The binder covered a helix near the N-terminus of a cell wall-associated NlpC family hydrolase from Nonomuraea. Proline, valine and tyrosine side chains gave this surface a nonpolar middle, bordered by charged residues from the helix and its neighbors. The binder, a 75-residue minibinder, lay across it with a four-stranded sheet and adjoining loops.

Target sequence: MPLRQLTMPRIVVLAYEYQGIPYSWGGGHKERPGPSTGTCQGYSGKIKPCPARRTRGLDCSGLTRLVYARAHGYDVLGPGNTDDHLRRMRKVTDPRPGDLVFFGKRRTHHVGIYLGDGKMMNAPETGAVVRVDDIAGRKHLRGYYRL

Starting binder sequence: MQYTLFIKKRRGRIRFFLLDDSNRLVAESEEELRNFVSSTSARISVYADFDDVYFRVPEYDSLKDLIEEIRRLLR

The two are predicted to dock like this:
Amino acid sequence: MPLRQLTMPRIVVLAYEYQGIPYSWGGGHKERPGPSTGTCQGYSGKIKPCPARRTRGLDCSGLTRLVYARAHGYDVLGPGNTDDHLRRMRKVTDPRPGDLVFFGKRRTHHVGIYLGDGKMMNAPETGAVVRVDDIAGRKHLRGYYRL
Amino acid sequence: MQYTLFIKKRRGRIRFFLLDDSNRLVAESEEELRNFVSSTSARISVYADFDDVYFRVPEYDSLKDLIEEIRRLLR
Repeated sequence: MPLRQLTMPRIVVLAYEYQGIPYSWGGGHKERPGPSTGTCQGYSGKIKPCPARRTRGLDCSGLTRLVYARAHGYDVLGPGNTDDHLRRMRKVTDPRPGDLVFFGKRRTHHVGIYLGDGKMMNAPETGAVVRVDDIAGRKHLRGYYRL
Repeated sequence: MQYTLFIKKRRGRIRFFLLDDSNRLVAESEEELRNFVSSTSARISVYADFDDVYFRVPEYDSLKDLIEEIRRLLR
């Protein structure tokens, strides 16, 4: 089987590999994909003072950027935010493990990696780690998207 | 019926990820993998990802023997 046909299963494997990486607000958006210190600009989380500048980690789109970059062999999604990434993708009606799941009404505010069976791998919030969560437990499901 | 096993090594540590034909994770430990192999006759395609170098692993008669051989080679 050609390695290119492995991209979707590799996305799933990489998602599981990255479980446990701390959440950091703004983490994963430096020049290269990967865990980084974050920023406290726009931070509204419950943990105070904001820990992001001292936390090497990922926010929601930082995780998906990293996973997709490693699976594709280049930074296919880029450093942008969830709306920027959404614009590069097509909505699908038959989601498969490895697709991205987006949340938000007008603007997106969260993204995860679909794992099947109503579950996603995501970086959920400050104070948490990359973990598996139920999609139904988060509001404003926008849909499932594929490159 | 068709399963895919990824054997990943990073910095001397080996992890296993067994996916079903819909790419769902069904086993991720050596114990879970042995239980799966002992309870199924499904075909398994095996791929290695050794420090970001991917390659197909040839089929072996026993997945257990394959895992043991990989561990010996990585010491």

All structures and binding changes described here were computed, and none was checked by experiment.

At the outset, binder F6, F17 and L19 gathered around target V13, while binder K8 and R10 formed salt bridges with target E17. Each variant was built on the current lead, initially this starting design, and compared with it. Swaps always refer to binder residues.

## Variant 1

K8->V + R24->K + A48->K scored above the starting design. In the first strand, V8 gave up the lysine's salt bridge and only grazed target V13 and E17. In the loop, K24 kept the salt bridge to target D117 and also packed against it, while K48 had no steady contact. Valine suits a strand, which may have offset the lost charge pair, but no swap was tested alone. All three were carried forward.

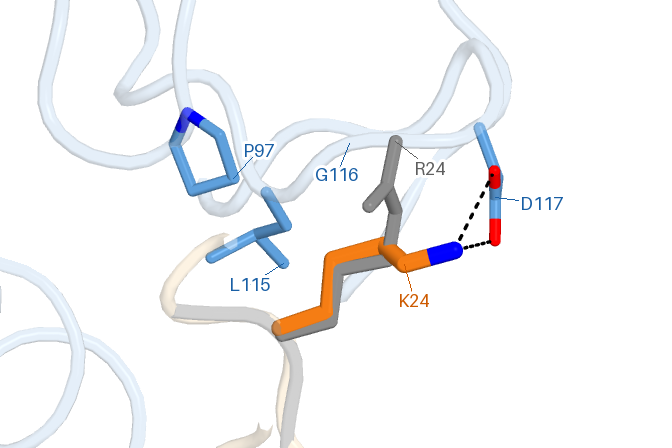
R24->K beside target P97, L115, G116 and D117, with the old side chain in gray, the new one in orange and target residues in blue. Throughout, dashed lines are the polar contacts of just the one model drawn; a bond that most other predictions lack is treated as absent in the text.

## Variant 2

Predicted affinity fell with V8->K + S22->R + K24->R. K8 regained its salt bridge to target E17, R24 paired with target D117 without packing against it, and R22, like the serine, only brushed target P97. Restoring a salt bridge was not enough to improve this combination.

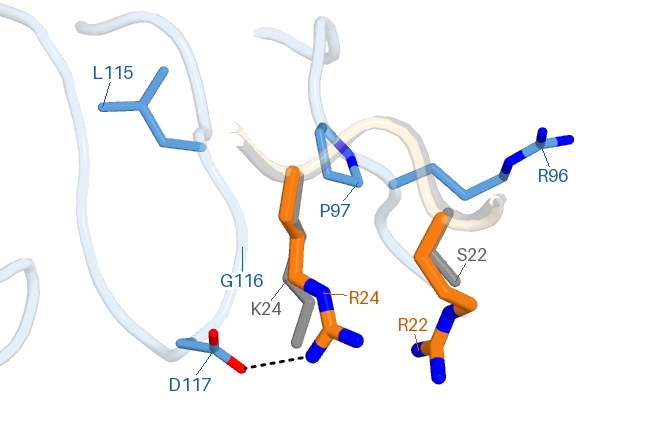
K24->R and S22->R near target R96, P97, G116 and D117.

## Variant 3

F6->L + R10->A + L25->G scored far below the current lead. No reliable bound arrangement emerged, so the new contacts were unknown. The swaps removed a ring lying on target L6, P9, R10 and V13, a salt bridge to target E17, and a side chain resting on target Y16. Together these losses probably left too little support.

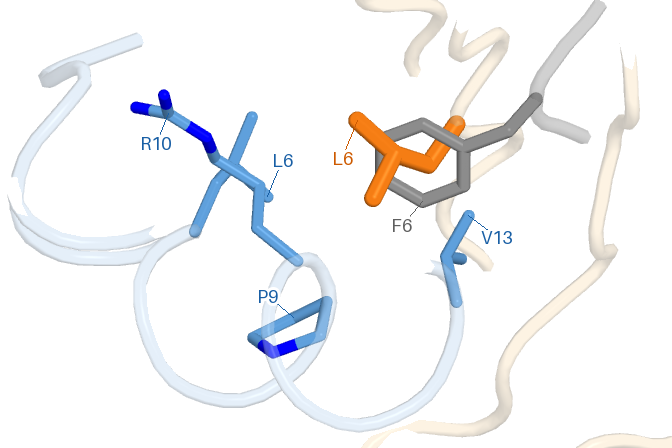
F6->L with target L6, P9, R10 and V13.

## Variant 4

V8->W + F17->W + Y47->F was predicted to destabilize the complex strongly. W8 hardly reached target E17 and R70, and W17 lost the phenylalanine's contact with target Y16. F47 stayed on target L6 but lacked the hydroxyl that had hydrogen-bonded to the backbone of target M1. Binder R10 also lost its salt bridge, although others formed elsewhere. The bulky indoles may have fitted poorly against the helix.

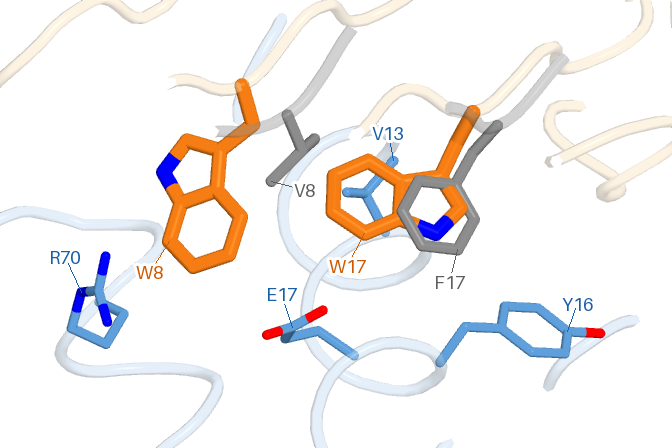
F17->W and V8->W with target V13, Y16, E17 and R70.

## Variant 5

With F6->L + F17->Y + N23->K, predicted affinity fell steeply. Binder L6 retained only target V13 from the broad patch the phenylalanine had covered. Y17 kept the old packing and added a hydrogen bond to target E17, and K23 remained on target P9. Reduced coverage at position 6 was the most visible loss, though the other swaps could have contributed.

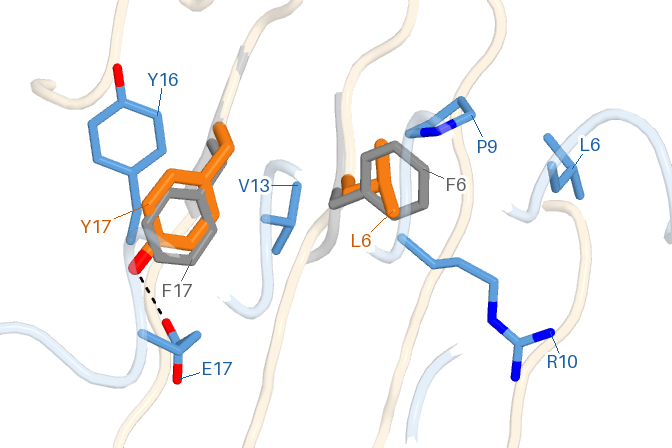
F17->Y and F6->L along target L6, P9, R10, V13, Y16 and E17.

## Variant 6

R15->K + F16->L + F36->A scored above the current lead. R15 had skimmed target Y16 and E17, whereas K15 made no steady contact. Positions 16, in the second strand, and 36, in the first helix, had none before or after. Binder L19 regained packing on target V13, but the contacts offered little further explanation. These swaps joined those of variant 1 in the current lead.

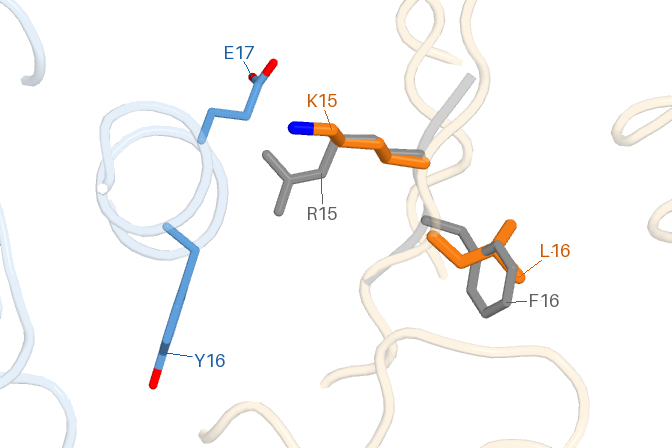
R15->K and F16->L, shown with target Y16 and E17.

## Variant 7

A large fall in predicted affinity followed F6->Y + F17->Y + Y47->K. Y6 held target P9 and V13 but lost target R10, as did binder Y54. K47 scarcely reached target L6, where the tyrosine had packed. Y17 again hydrogen-bonded to target E17 without rescuing the design. Hydroxyls are costly to take out of water, which may have counted against these mostly nonpolar sites.

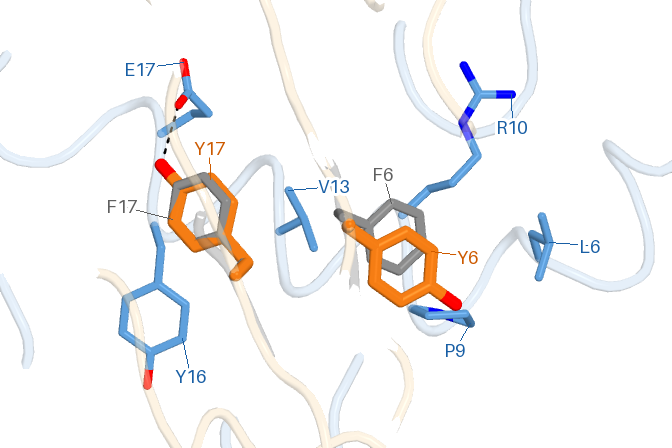
F17->Y and F6->Y facing target P9, R10, V13, Y16 and E17.

## Variant 8

R10->A + F17->E + N23->I scored far below the current lead. The binder could not be placed with confidence. It had lost the arginine that paired with target E17, and a carboxylate replaced the ring on target V13, Y16 and E17, plausibly turning attraction into repulsion. The effect of isoleucine at position 23, previously on target P9, could not be separated.

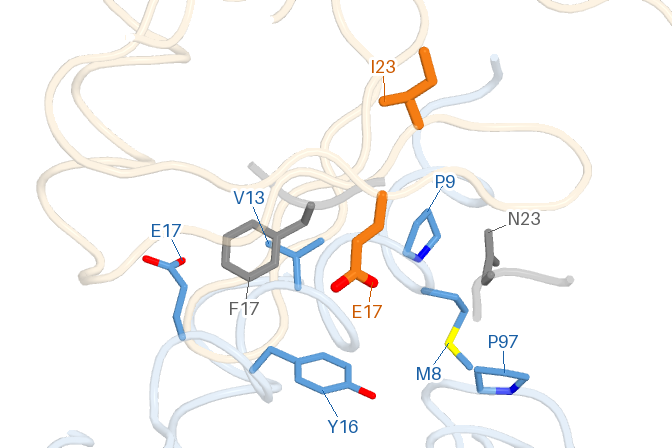
F17->E and N23->I laid onto the current lead's pose, near target P9, V13, Y16, E17 and P97.

## Variant 9

F17->Q + L25->K + Y47->K was predicted to destabilize the complex greatly. No dependable binding geometry was found. The original side chains had packed on target V13, Y16, E17 and L6, and their polar or charged replacements were probably ill suited to covering the nonpolar parts of that surface.

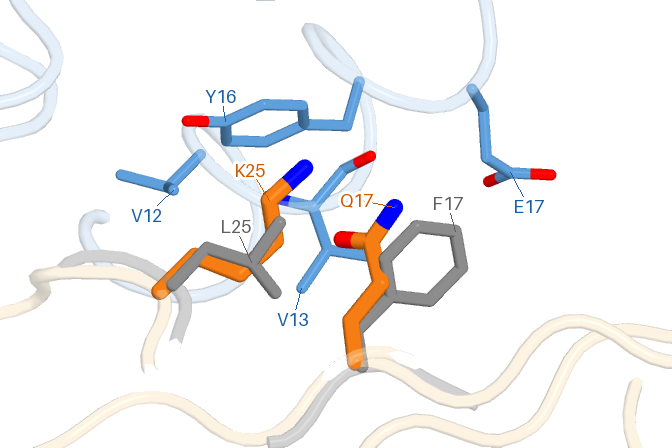
F17->Q and L25->K superimposed on the current lead's pose, with target V12, V13, Y16 and E17.

## Variant 10

Predicted affinity dropped sharply with V8->Y + N23->L + Y54->Q. Y8 packed on target V13 and E17, which valine had only grazed, and L23 extended from target P9 to M8 and P97. Q54, however, nearly lost the tyrosine's contact with target R10. An aromatic ring can lie flat against an arginine, so that loss may have mattered. The added packing did not compensate.

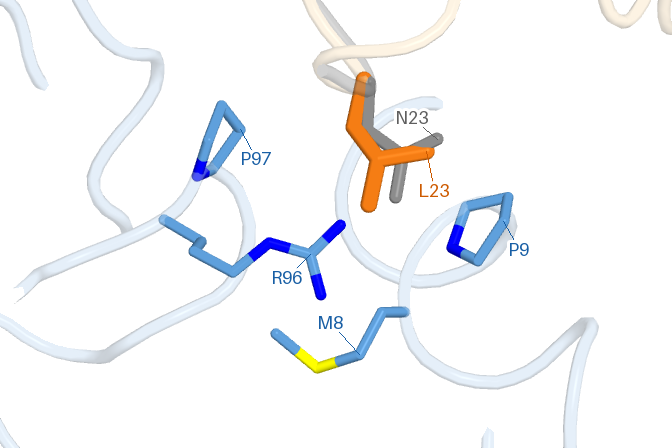
N23->L among target M8, P9, R96 and P97.

## Variant 11

S22->G + N23->A + K24->L scored far below the current lead. Its position on the target was uncertain. The old loop had brushed target P97, rested on target P9 and G116, and paired with target D117. Leucine could not form that salt bridge, and glycine may have loosened the loop.

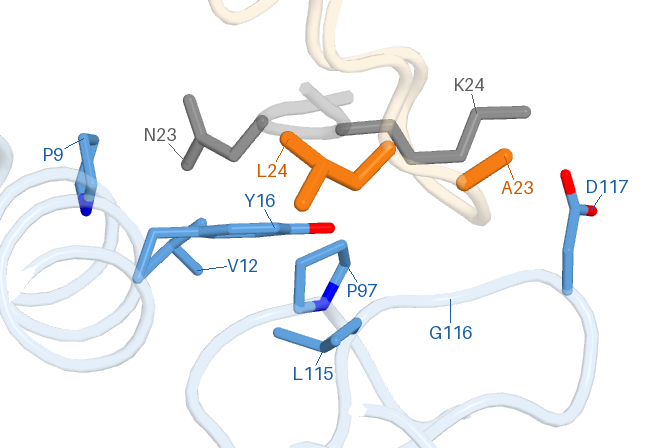
K24->L and N23->A with target P9, P97, G116 and D117.

## Variant 12

R10->L + L25->A + Y54->L was predicted to destabilize the complex. L10 traded the salt bridge for packing on target E17 and Y18, A25 still met target Y16, and L54 shifted from target R10 to L3 and L6. Binder D49 gained a salt bridge to target R10. The new contacts apparently did not make up for the old ones.

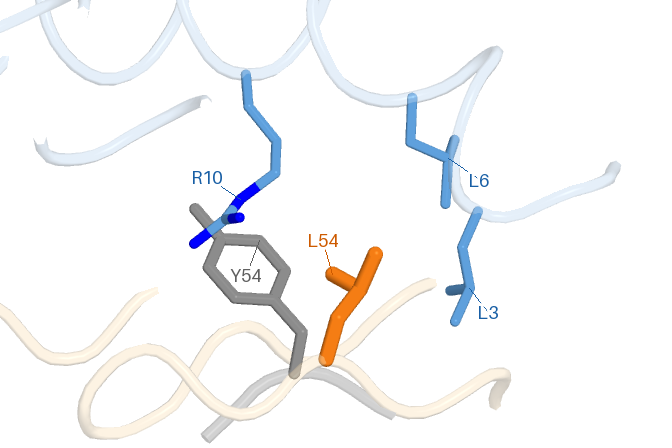
Y54->L beside target L3, L6 and R10.

## Variant 13

L5->F + D21->E + R34->A left predicted affinity about the same. None of these positions, in a strand, a loop and a helix respectively, touched the target steadily before or after. Binder Y47 gained a hydrogen bond to the backbone of target M1, without evident benefit. The swaps were not kept.

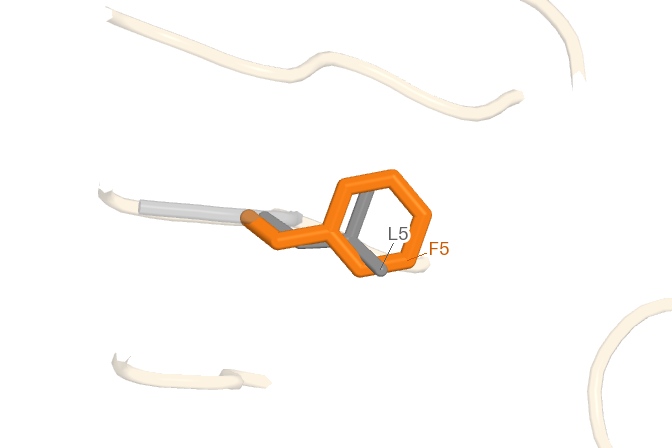
L5->F, with no target residue close enough to be drawn.

## Variant 14

The combination F6->W + R10->L + F17->D scored far below the current lead. It yielded no trustworthy model of the complex. Both phenylalanines on target V13 were replaced, one by a larger ring and one by an acid, and the salt bridge to target E17 was removed. As in variant 8, a negative charge at position 17 probably suited neither the nonpolar patch nor the nearby glutamate.

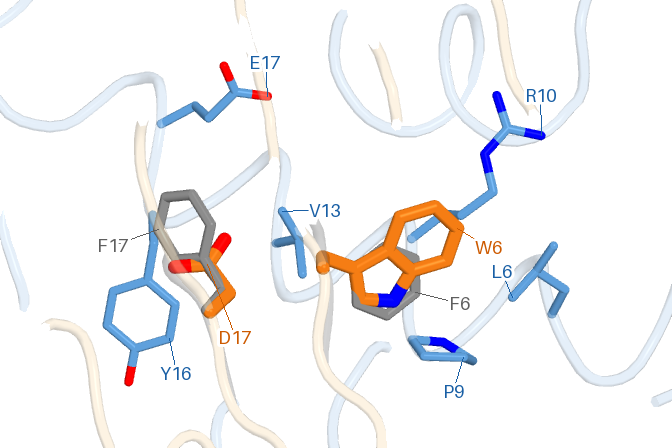
F6->W and F17->D laid onto the current lead's pose, against target P9, R10, V13, Y16 and E17.

## Variant 15

Predicted affinity fell heavily with T4->R + F6->Y + V8->A. R4 reached target P9, which threonine had not steadily touched. Y6 again lost target R10, and A8 only skimmed target E17. Tyrosine at position 6 had now appeared in two much poorer variants, suggesting an unwelcome hydroxyl, though it was never tested alone.

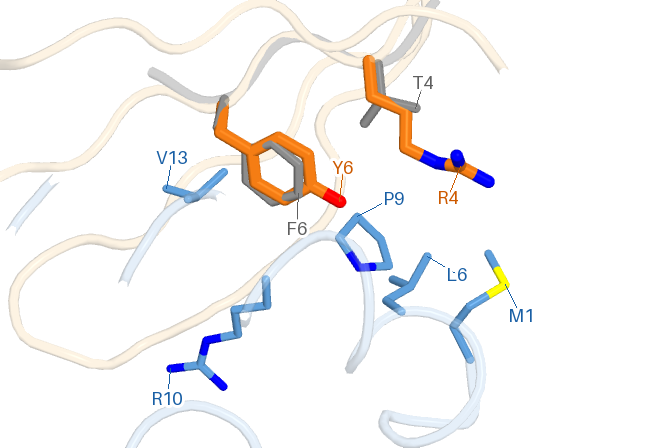
F6->Y and T4->R near target M1, L6, P9, R10 and V13.

## Variant 16

T4->K + S22->E + E69->N scored below the current lead. K4 added packing on target P9, E22 stayed at the fringe of target P97, and position 69, in the second helix, remained without steady contact. The contacts did not account for the decline.

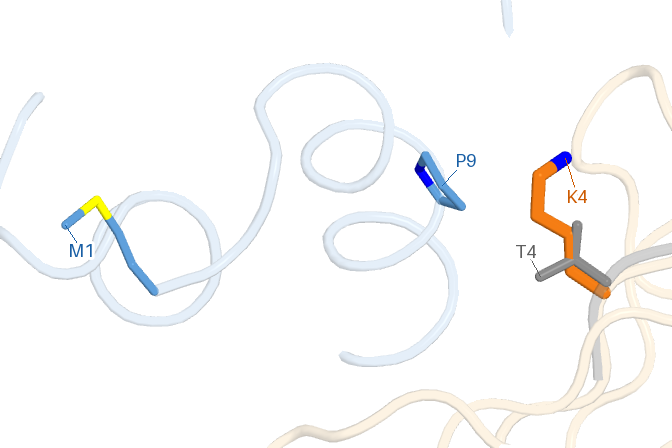
T4->K next to target M1 and P9.

## Variant 17

T4->L + L25->P + V53->G was predicted to destabilize the complex severely. L4 gained target P9, and P25 added target V12 to the existing Y16 contact. However, binder F17 lost target E17, and binder D52 lost its salt bridge to target R70. Position 53 had no steady contact either way, but glycine is a poor strand former and may have unsettled the sheet beside D52.

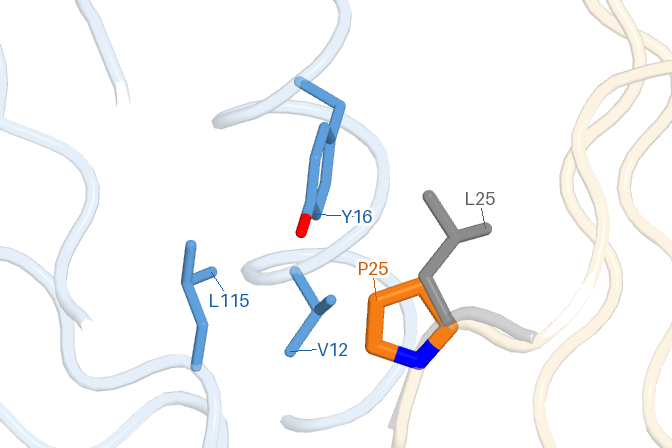
L25->P with target V12, Y16 and L115.

## Variant 18

F6->I + S22->A + K24->R scored about level with the current lead. I6 kept target P9 and V13 but lost target R10, which gained salt bridges from binder D49 and D52, perhaps in compensation. A22 still only brushed target P97. R24 kept the salt bridge to target D117 but lost the lysine's packing there and on target G116. A ring was therefore not indispensable at position 6 in this setting. The current lead stayed unchanged.

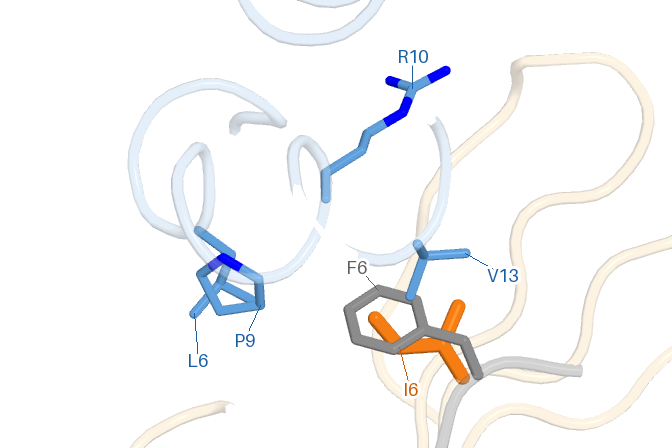
F6->I facing target L6, P9, R10 and V13.

## Variant 19

With L19->A + L25->I + Y47->F, predicted affinity fell substantially. A19 lost the leucine's hold on target P9 and V13, and binder F6 slipped off target R10. I25 added target V12 to its Y16 contact, and F47 added target L3 to its L6 contact. These peripheral gains may have been outweighed by a gap in the middle of the interface.

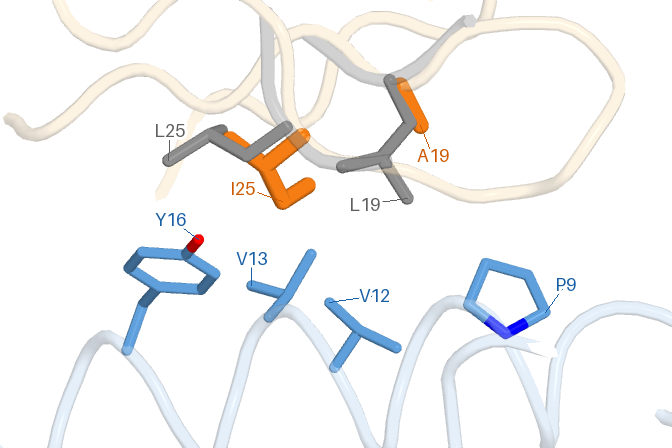
L25->I and L19->A around target P9, V12, V13 and Y16.

## The design and its target

The best design was variant 6, which scored above the start and had a confidently modelled interface. In all, it carried K8->V + R15->K + F16->L + R24->K + F36->A + A48->K.

Final binder sequence: MQYTLFIVKRRGRIKLFLLDDSNKLVAESEEELRNAVSSTSARISVYKDFDDVYFRVPEYDSLKDLIEEIRRLLR

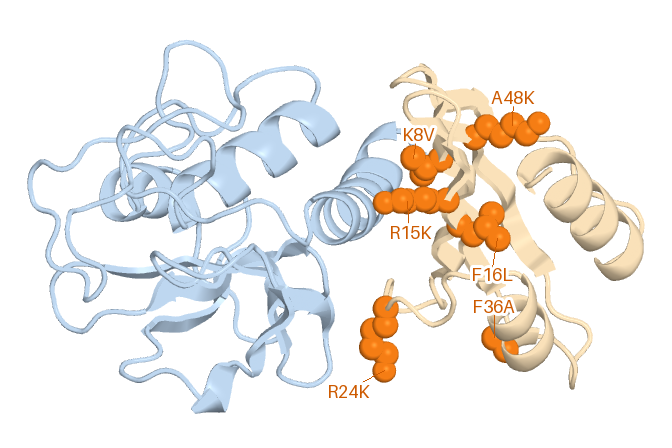
The whole final complex, with the target in pale blue, the binder in pale orange and side chains that differ from the start as orange spheres.

Because swaps always came in groups, preferences at single positions remained inferences. The predictions favored a nonpolar center over target P9, V13 and Y16: phenylalanine at binder position 17, phenylalanine or possibly isoleucine at 6, and leucine at 19 and 25. Around it, they favored valine at 8, asparagine at 23, and tyrosines at 47 and 54 on target L6 and R10, respectively. At the charged rim, they favored binder R10 with target E17, binder D52 with target R70, and lysine or arginine at binder position 24 with target D117.

The predictions argued against acidic or polar replacements at binder position 17, tyrosine or tryptophan at 6, 8 or 17, and trimming L19. They also gave no support to lengthening position 4 to reach target P9, or to trading central packing and the existing salt bridges for extra contacts at the edge.